# A nanobody against cell division protein SepF

SepF target sequence: MAKNKKAFDRVEFVLFNDDIDVLKTADKLLEGRPLIVNFEEFDKIEANKILTFLSGVIYALDGEIEQIQDKIFLFATKEDYKDGSLRKFVREHKE

Starting nanobody, numbered sequentially along the chain: EVQLVESGGGLVQAGGSLRLSCVASGIIGSILNMAWYRQPPGNERDWVATIIFLDTDYADSVKGRFTVSRDNAKNTLYLQMNSLEPEDTATYYCWDHFRRIWGQGTLVTVSS

Computed backbone of the complex, before any changes:
Amino acid sequence: MAKNKKAFDRVEFVLFNDDIDVLKTADKLLEGRPLIVNFEEFDKIEANKILTFLSGVIYALDGEIEQIQDKIFLFATKEDYKDGSLRKFVREHKE
Amino acid sequence: EVQLVESGGGLVQAGGSLRLSCVASGIIGSILNMAWYRQPPGNERDWVATIIFLDTDYADSVKGRFTVSRDNAKNTLYLQMNSLEPEDTATYYCWDHFRRIWGQGTLVTVSS
């Protein structure tokens, strides 16, 4: 029952590499799935292009981006933050 | 309501160092797309440094002396200023690029 799951239980972890389809990643956000995205395998230039694109997507969903560690970002809507589970996770792992 | 508050300004001798802070409040996410500007006395605001997601850039006049960085745990943007010269005297402002908001500024005075 997706409505009763905590937001963190719906998070998908994505390690970006050359095989990951960025548009399909955006579709996951559009479908209501929060994402933790790791860019450690990308250089800063390519990661920034993807971050910029996804930032527009998350903005349209009334969401925010949170940097958890150097190249690791949480994309979630403001609605997703309401149950406290994302905040708890971020607090425990944020640099 | 998102607010930016700068601190760390003060009087410093030429050749010295100073670290400015800009604390963001009222946000859920991280401060990812930020800049530092400065306004010398009697002059317009000049761009100093930018941090956009993972990328940083600097005005030529400060390159190699100033470093912009971010501490996500504190929602704080920093400007590390080394090898300060009297020409660096200004009020320094934090700028959120997407939200288009300024902090109130912190005064840096560099004496000979």
């Amino acid at each position: 029952m997706a409505k009763n799951k905590k937001a963190f239980d719906r998070v998908e972890f994505v390690l970006f590499n050359d095989d990951i389809d960025v548009l399909k990643t955006a579709d996951k956000l559009l479908e209501g799935r929060p994402l933790i995205v790791n860019f450690e395998e990308f250089d800063k230039i390519e990661a920034n292009k993807i971050l910029t694109f996804l930032s527009g997507v998350i903005y349209a969903l009334d969401g925010e981006i949170e940097q958890i560690q150097d190249k690791i970002f949480l994309f979630a809507t403001k609605e997703d933050y309401k149950d406290g589970s994302l905040r708890k996770f971020v607090r425990e792992h944020k640099e | 309501e998102v607010q930016l508050v700068e601190s760390g300004g003060g009087l410093v001798q030429a050749g010295g160092s100073l670290r400015l802070s800009c604390v963001a409040s009222g946000i859920i996410g991280s401060i990812l797309n930020m800049a530092w500007y400065r306004q010398p006395p009697g002059n317009e605001r000049d761009w100093v440094a930018t941090i956009i997601f993972l990328d940083t850039d600097y005005a030529d006049s400060v390159k190699g002396r100033f470093t912009v960085s971010r501490d996500n745990a504190k929602n704080t943007l920093y400007l590390q200023m080394n090898s300060l010269e009297p020409e660096d005297t200004a009020t320094y402002y934090c700028w959120d690029h997407f939200r288009r908001i300024w902090g109130q500024g912190t005064l840096v005075t560099v004496s000979s």

Every structure and outcome below was computed, and none was confirmed by experiment.

## The CDR loops

Round 1 tried F53->I/D55->H in CDR2, and the predicted effect on binding was strongly detrimental. Binder F53 had rested against target L51 and T52, while binder D55 only grazed target N48. The variant could not be placed reliably on SepF. Losing an aromatic ring against the target helix was a plausible cause, though the changes were not separated.

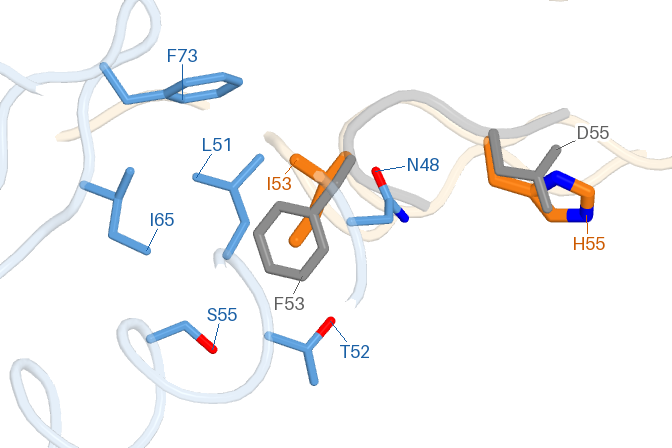
F53->I/D55->H near target N48, L51 and T52, with old side chains in gray, new ones in orange and target residues in blue. Throughout, dashed lines are the polar contacts of just the one model drawn; some don't hold up in repeat predictions, and the text doesn't count them.

In round 2, the S30->R/L32->Y/F98->L variant was predicted to bind far worse than the parent, meaning the best design so far. Binder S30 had paired backbone to backbone with target I65, binder L32 had lain against target I65, Q67 and F73, and binder F98 had brushed target S55. No dependable pose emerged, perhaps because larger CDR1 side chains crowded the target strand.

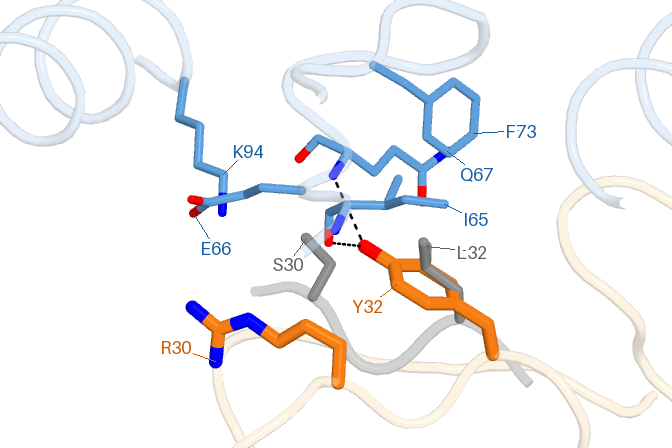
S30->R/L32->Y beside target I65, E66, Q67 and F73.

Round 3, L54->I, left the modelled complex about as stable as before. Like leucine, isoleucine contacted target K44, L51, K71 and F73, with a backbone hydrogen bond to N48, suggesting that either branching pattern fitted. Binder D55 gained a salt bridge to target K44 without evident benefit. The starting design remained the parent.

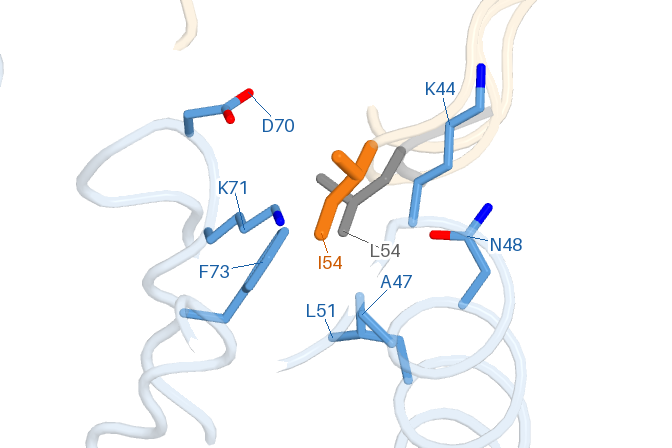
L54->I among target K44, N48, L51, K71 and F73.

## CDR1 around position 28

Round 4 introduced I28->R/S30->N/I52->L, with a favorable effect on predicted binding. Binder I28 had sat against target E64, K78 and Y81. In a shifted pose, R28 instead lay against target Y59, hydrogen-bonded to its backbone and formed a salt bridge with target D62. Binder N30 contacted target E64 and bonded to the I65 backbone, replacing the earlier backbone pairing. Binder L52 kept the backbone bond to target N48, while binder L32 lost its packing. No single change could be credited, and all three were carried forward.

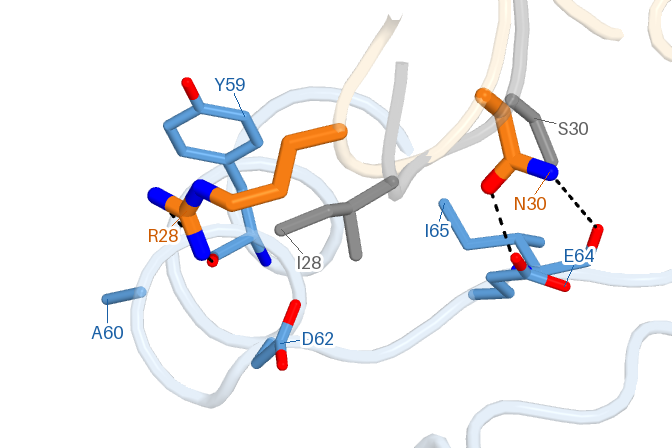
I28->R/S30->N near target Y59, D62, E64 and I65, with the old binder laid onto the new pose.

In round 5, the R28->Y variant looked like a better binder than the parent in the prediction. The pose shifted again: tyrosine gave up target Y59 and D62 for E64, K78 and Y81, with a backbone hydrogen bond to R87. Binder G29 gained a backbone bond to target E64, and binder N30 paired backbones with target I65. The ring probably suited the neighboring tyrosine and the nonpolar stems of the charged residues, helping the loop align with the strand. This variant became the parent.

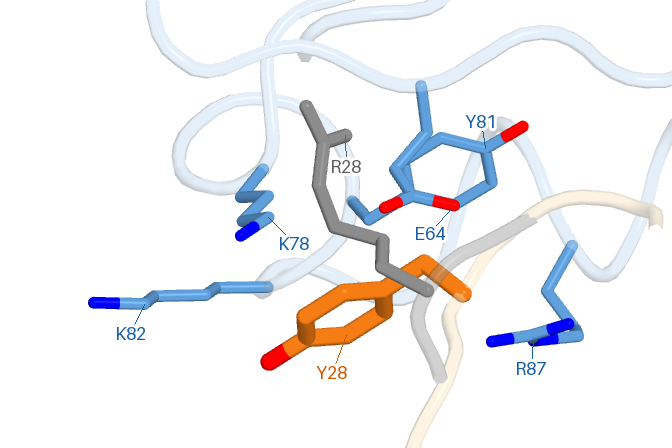
R28->Y near target E64, K78, Y81 and R87, with the old binder laid onto the new pose.

## Positions 33 and 54

Round 6, N33->I/L54->F, stabilized the modelled complex. Binder L54 had contacted target K44, L51 and F73. Phenylalanine kept these and also packed against A47, N48, D70 and K71. Binder I33 lightly touched target S55, where asparagine had found no steady partner. Binder F53 and F98 reached target F73 and G63, respectively, although binder R70 lost its hydrogen bond to target Q67. Fuller coverage by the ring was a likely explanation, but neither change was isolated. Both entered the parent.

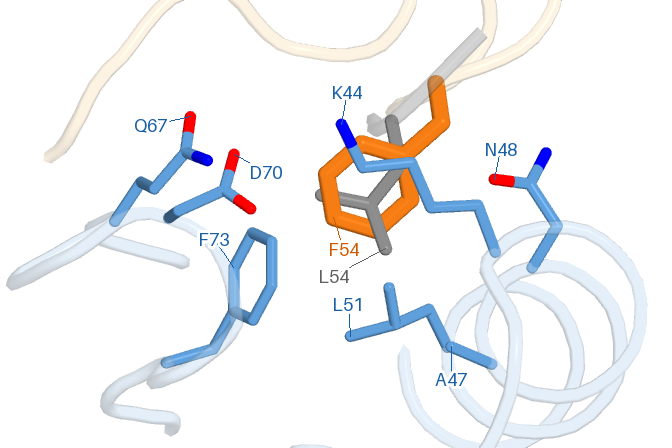
L54->F among target K44, A47, N48, L51, D70 and F73.

## The site beside target Y81

Round 7 tried Y28->E, and the computed effect on binding was strongly detrimental. Glutamate left target E64, K78 and Y81 for a salt bridge with R87, and binder G29 and N30 lost their backbone bonds to target E64 and I65. New CDR3 contacts with target Y59 and D62 did not compensate. Ring loss and repulsion from target E64 may both have displaced the loop.

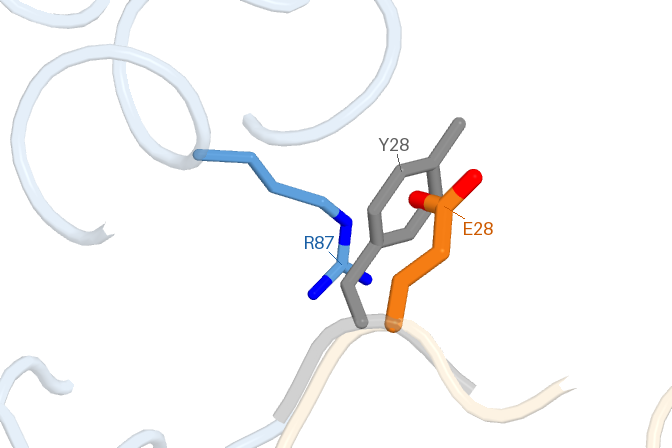
Y28->E beside target R87, with the old binder laid onto the new pose.

In round 8, the Y28->H variant was predicted to be a worse binder than the parent. Histidine retained target E64 and Y81 and made a backbone bond to R87, but no longer reached K78. The smaller, more polar ring apparently replaced only part of tyrosine's packing, and Y28 stayed.

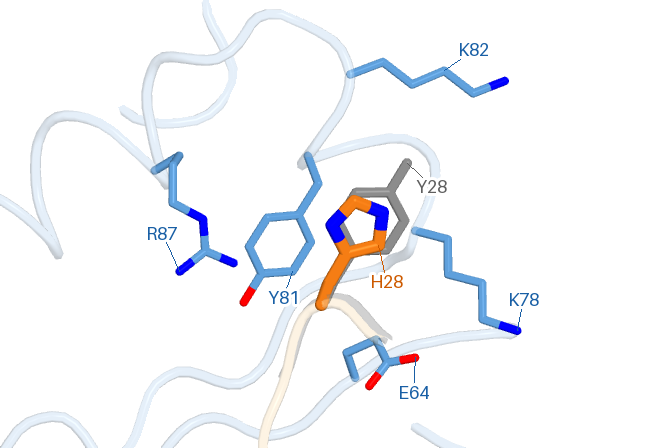
Y28->H near target E64, K78, Y81 and R87.

## The helix bearing target N48 and S55

Round 9, I33->S/L52->Q, was predicted to destabilize the complex greatly. Binder I33 had only skimmed target S55, and binder L52 had bonded to target N48 through its backbone, which glutamine could also do. The variant had no trustworthy pose, and these sparse contacts did not explain so large a loss.

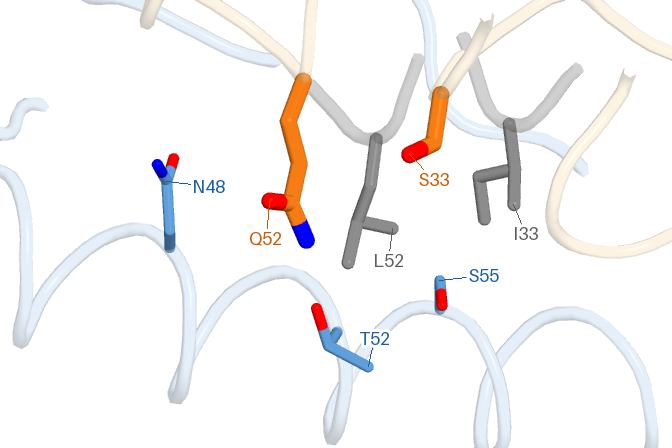
I33->S/L52->Q near target N48, T52 and S55.

## The strand bearing target E64

Round 10 tested R99->G in CDR3, with a detrimental effect on predicted binding. Arginine's salt bridge with target E64 disappeared, and glycine made no lasting contact. Binder Y28 also lost its packing, despite new contacts from binder N30 and L32 to target Q67. The charge pair may therefore have helped to seat CDR1. The parent kept R99.

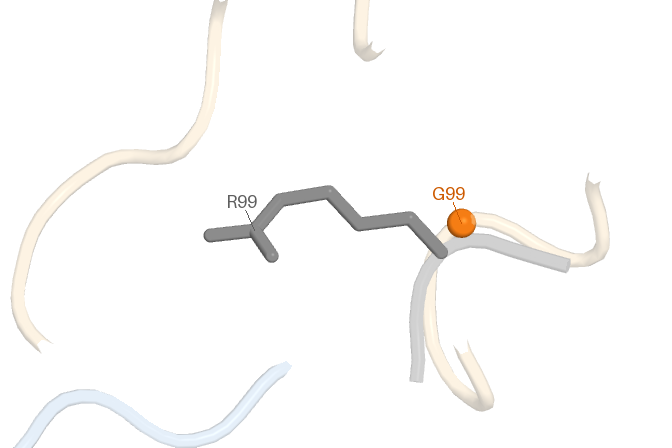
R99->G, with the old binder laid onto the new pose and no target residue close enough to draw.

In round 11, the modelled G29->D variant looked like a far worse binder than the parent. Glycine's backbone bond to target E64 gave way to an aspartate salt bridge with target K94, and binder Y28 came away from target E64, K78 and Y81. An acidic side chain probably fitted poorly so near a glutamate. As in round 7, a new salt bridge did not offset a disturbed loop.

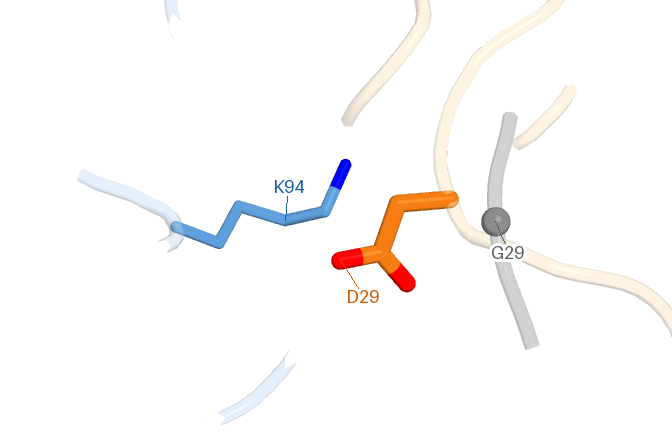
G29->D beside target K94, with the old binder laid onto the new pose.

Round 12, I27->V/L32->I, destabilized the computed complex. Binder position 27 exchanged a faint contact with target E64 for one with R87. Binder I32 kept leucine's partners, target I65 and F73, and added E66. These contacts offered no clear reason for the decline, and neither change was kept.

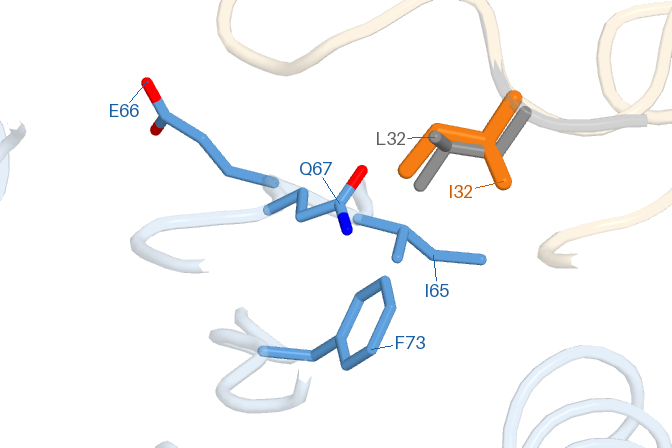
L32->I beside target I65, E66, Q67 and F73.

Round 13 combined G29->R/L52->W, and the expected effect on binding was severely detrimental. Both original residues had bonded through their backbones, to target E64 and N48 respectively. No credible pose was found for the variant. Bulky side chains might have obstructed either close approach.

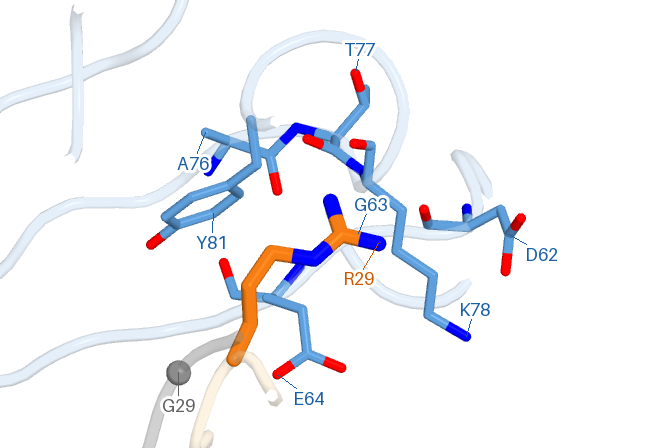
G29->R near target D62, E64, K78 and Y81, with the variant laid onto the parent's pose.

## The aromatic contacts and their surroundings

In round 14, the F53->L/F54->W/F98->Y variant was predicted to bind far worse than the parent. Binder F53 had covered target L51, I65 and F73 next to the broad patch under binder F54, while binder F98 had lain across target S55, I58, Y59, G63 and I65. The variant's placement was uncertain. Its side chains were still largely nonpolar, suggesting that shape mattered at one or more of these sites.

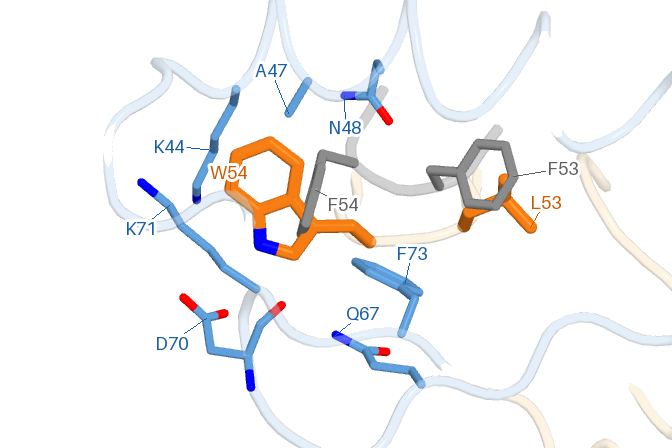
F53->L/F54->W near target K44, A47, N48, K71 and F73.

Round 15, G29->N/D55->E, greatly destabilized the predicted complex. Binder G29 had bonded to target E64, whereas binder D55 had scarcely met target N48. With no reliable pose, the cause stayed open, but every replacement of G29 had accompanied a large loss, whatever its charge. Glycine's small size or backbone freedom probably mattered.

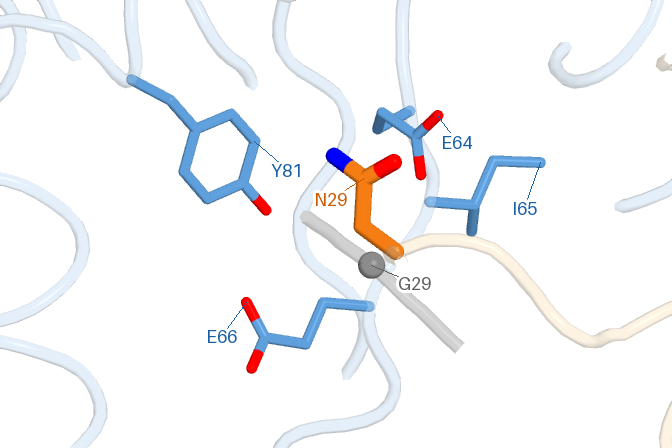
G29->N near target E64, I65, E66 and Y81, with the variant laid onto the parent's pose.

Round 16 made the single change F53->Q, whose computed effect on binding was strongly detrimental. The ring that had covered target L51, I65 and F73 was gone, and the variant found no convincing pose. A polar amide was presumably a poor match for nonpolar side chains that offered it no hydrogen bonds.

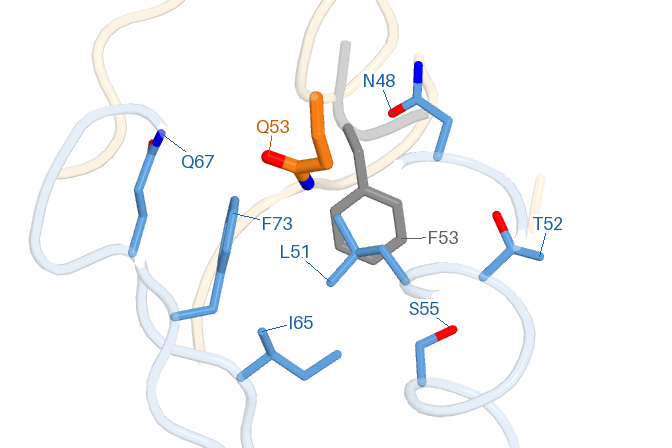
F53->Q among target L51, T52, I65 and F73.

In round 17, the I33->Y/F54->R variant looked like a far worse binder than the parent in the prediction. The nanobody adopted a different pose, with Y33 against target F13 rather than near S55, and R54 against target H93. Arginine may have been unwelcome at the old phenylalanine site, which combined nonpolar surface with positively charged target K44 and K71, though the added tyrosine could also have contributed.

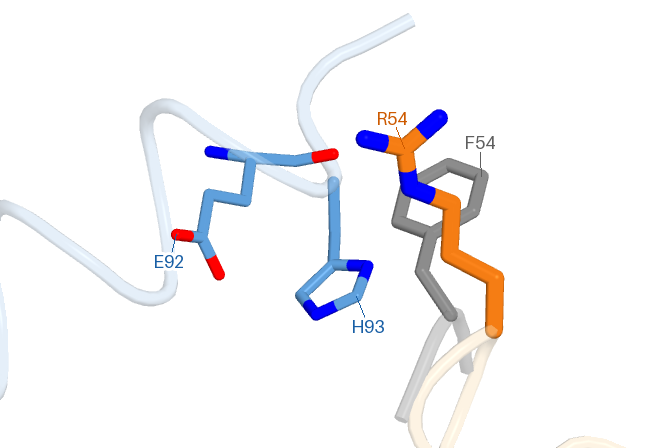
F54->R near target E92 and H93, with the old binder laid onto the new pose.

Round 18, Y28->T/F98->R, sharply destabilized the modelled complex. Binder T28 kept target E64 and Y81 but lost K78. Binder R98 retained target I65, bonded to the G63 backbone and formed a salt bridge with E64, yet abandoned S55, I58 and Y59. Binder G29 also lost its backbone bond. The polar gains apparently could not replace aromatic packing, although each change's share was unknown.

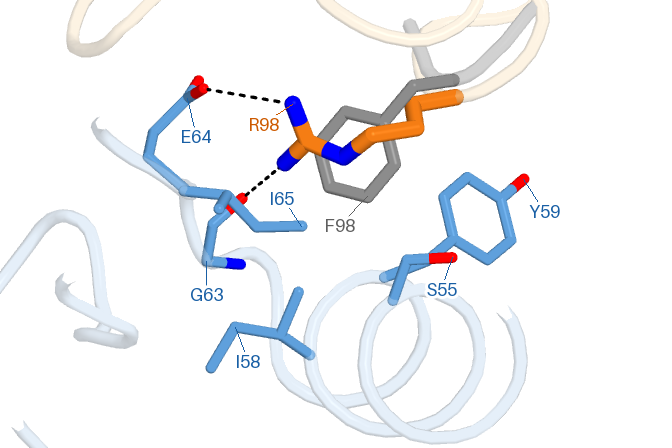
F98->R near target S55, I58, Y59, G63, E64 and I65.

## The whole interface

The best design was the one from round 6, carrying I28->Y/S30->N/N33->I/I52->L/L54->F. It was predicted to bind far better than the starting nanobody, and its interface was modelled with confidence.

Final sequence: EVQLVESGGGLVQAGGSLRLSCVASGIYGNILIMAWYRQPPGNERDWVATILFFDTDYADSVKGRFTVSRDNAKNTLYLQMNSLEPEDTATYYCWDHFRRIWGQGTLVTVSS

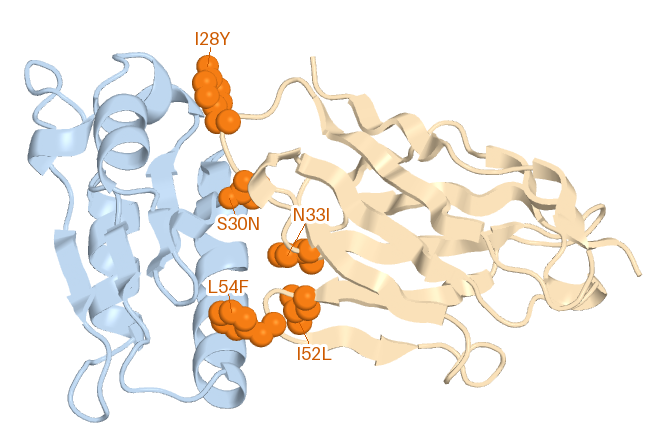
The final complex, with SepF in pale blue, the nanobody in pale orange and side chains that differ from the start as orange spheres.

The predictions favored a binder that laid phenylalanines across SepF's helix and strands: F53 on target L51, I65 and F73, F54 between target K44 and F73, and F98 over target I58 and Y59. The evidence was most direct for F53, since the other two rings were only added or removed alongside other changes.

Along the strand, they favored a large aromatic residue at binder position 28 against target K78 and Y81, glycine at 29, and backbone pairing from position 30 to target I65. Binder L32 added nonpolar packing, R99 supplied a positive partner for target E64, and framework N72 hydrogen-bonded to target Q67. Aliphatic residues at binder positions 33 and 52 were retained, though their individual value was unresolved.

The predictions argued against acidic residues at binder positions 28 and 29, added bulk at 29, removal of R99, and polar or charged replacements for the phenylalanines. New salt bridges were generally a poor trade for aromatic packing and backbone hydrogen bonds.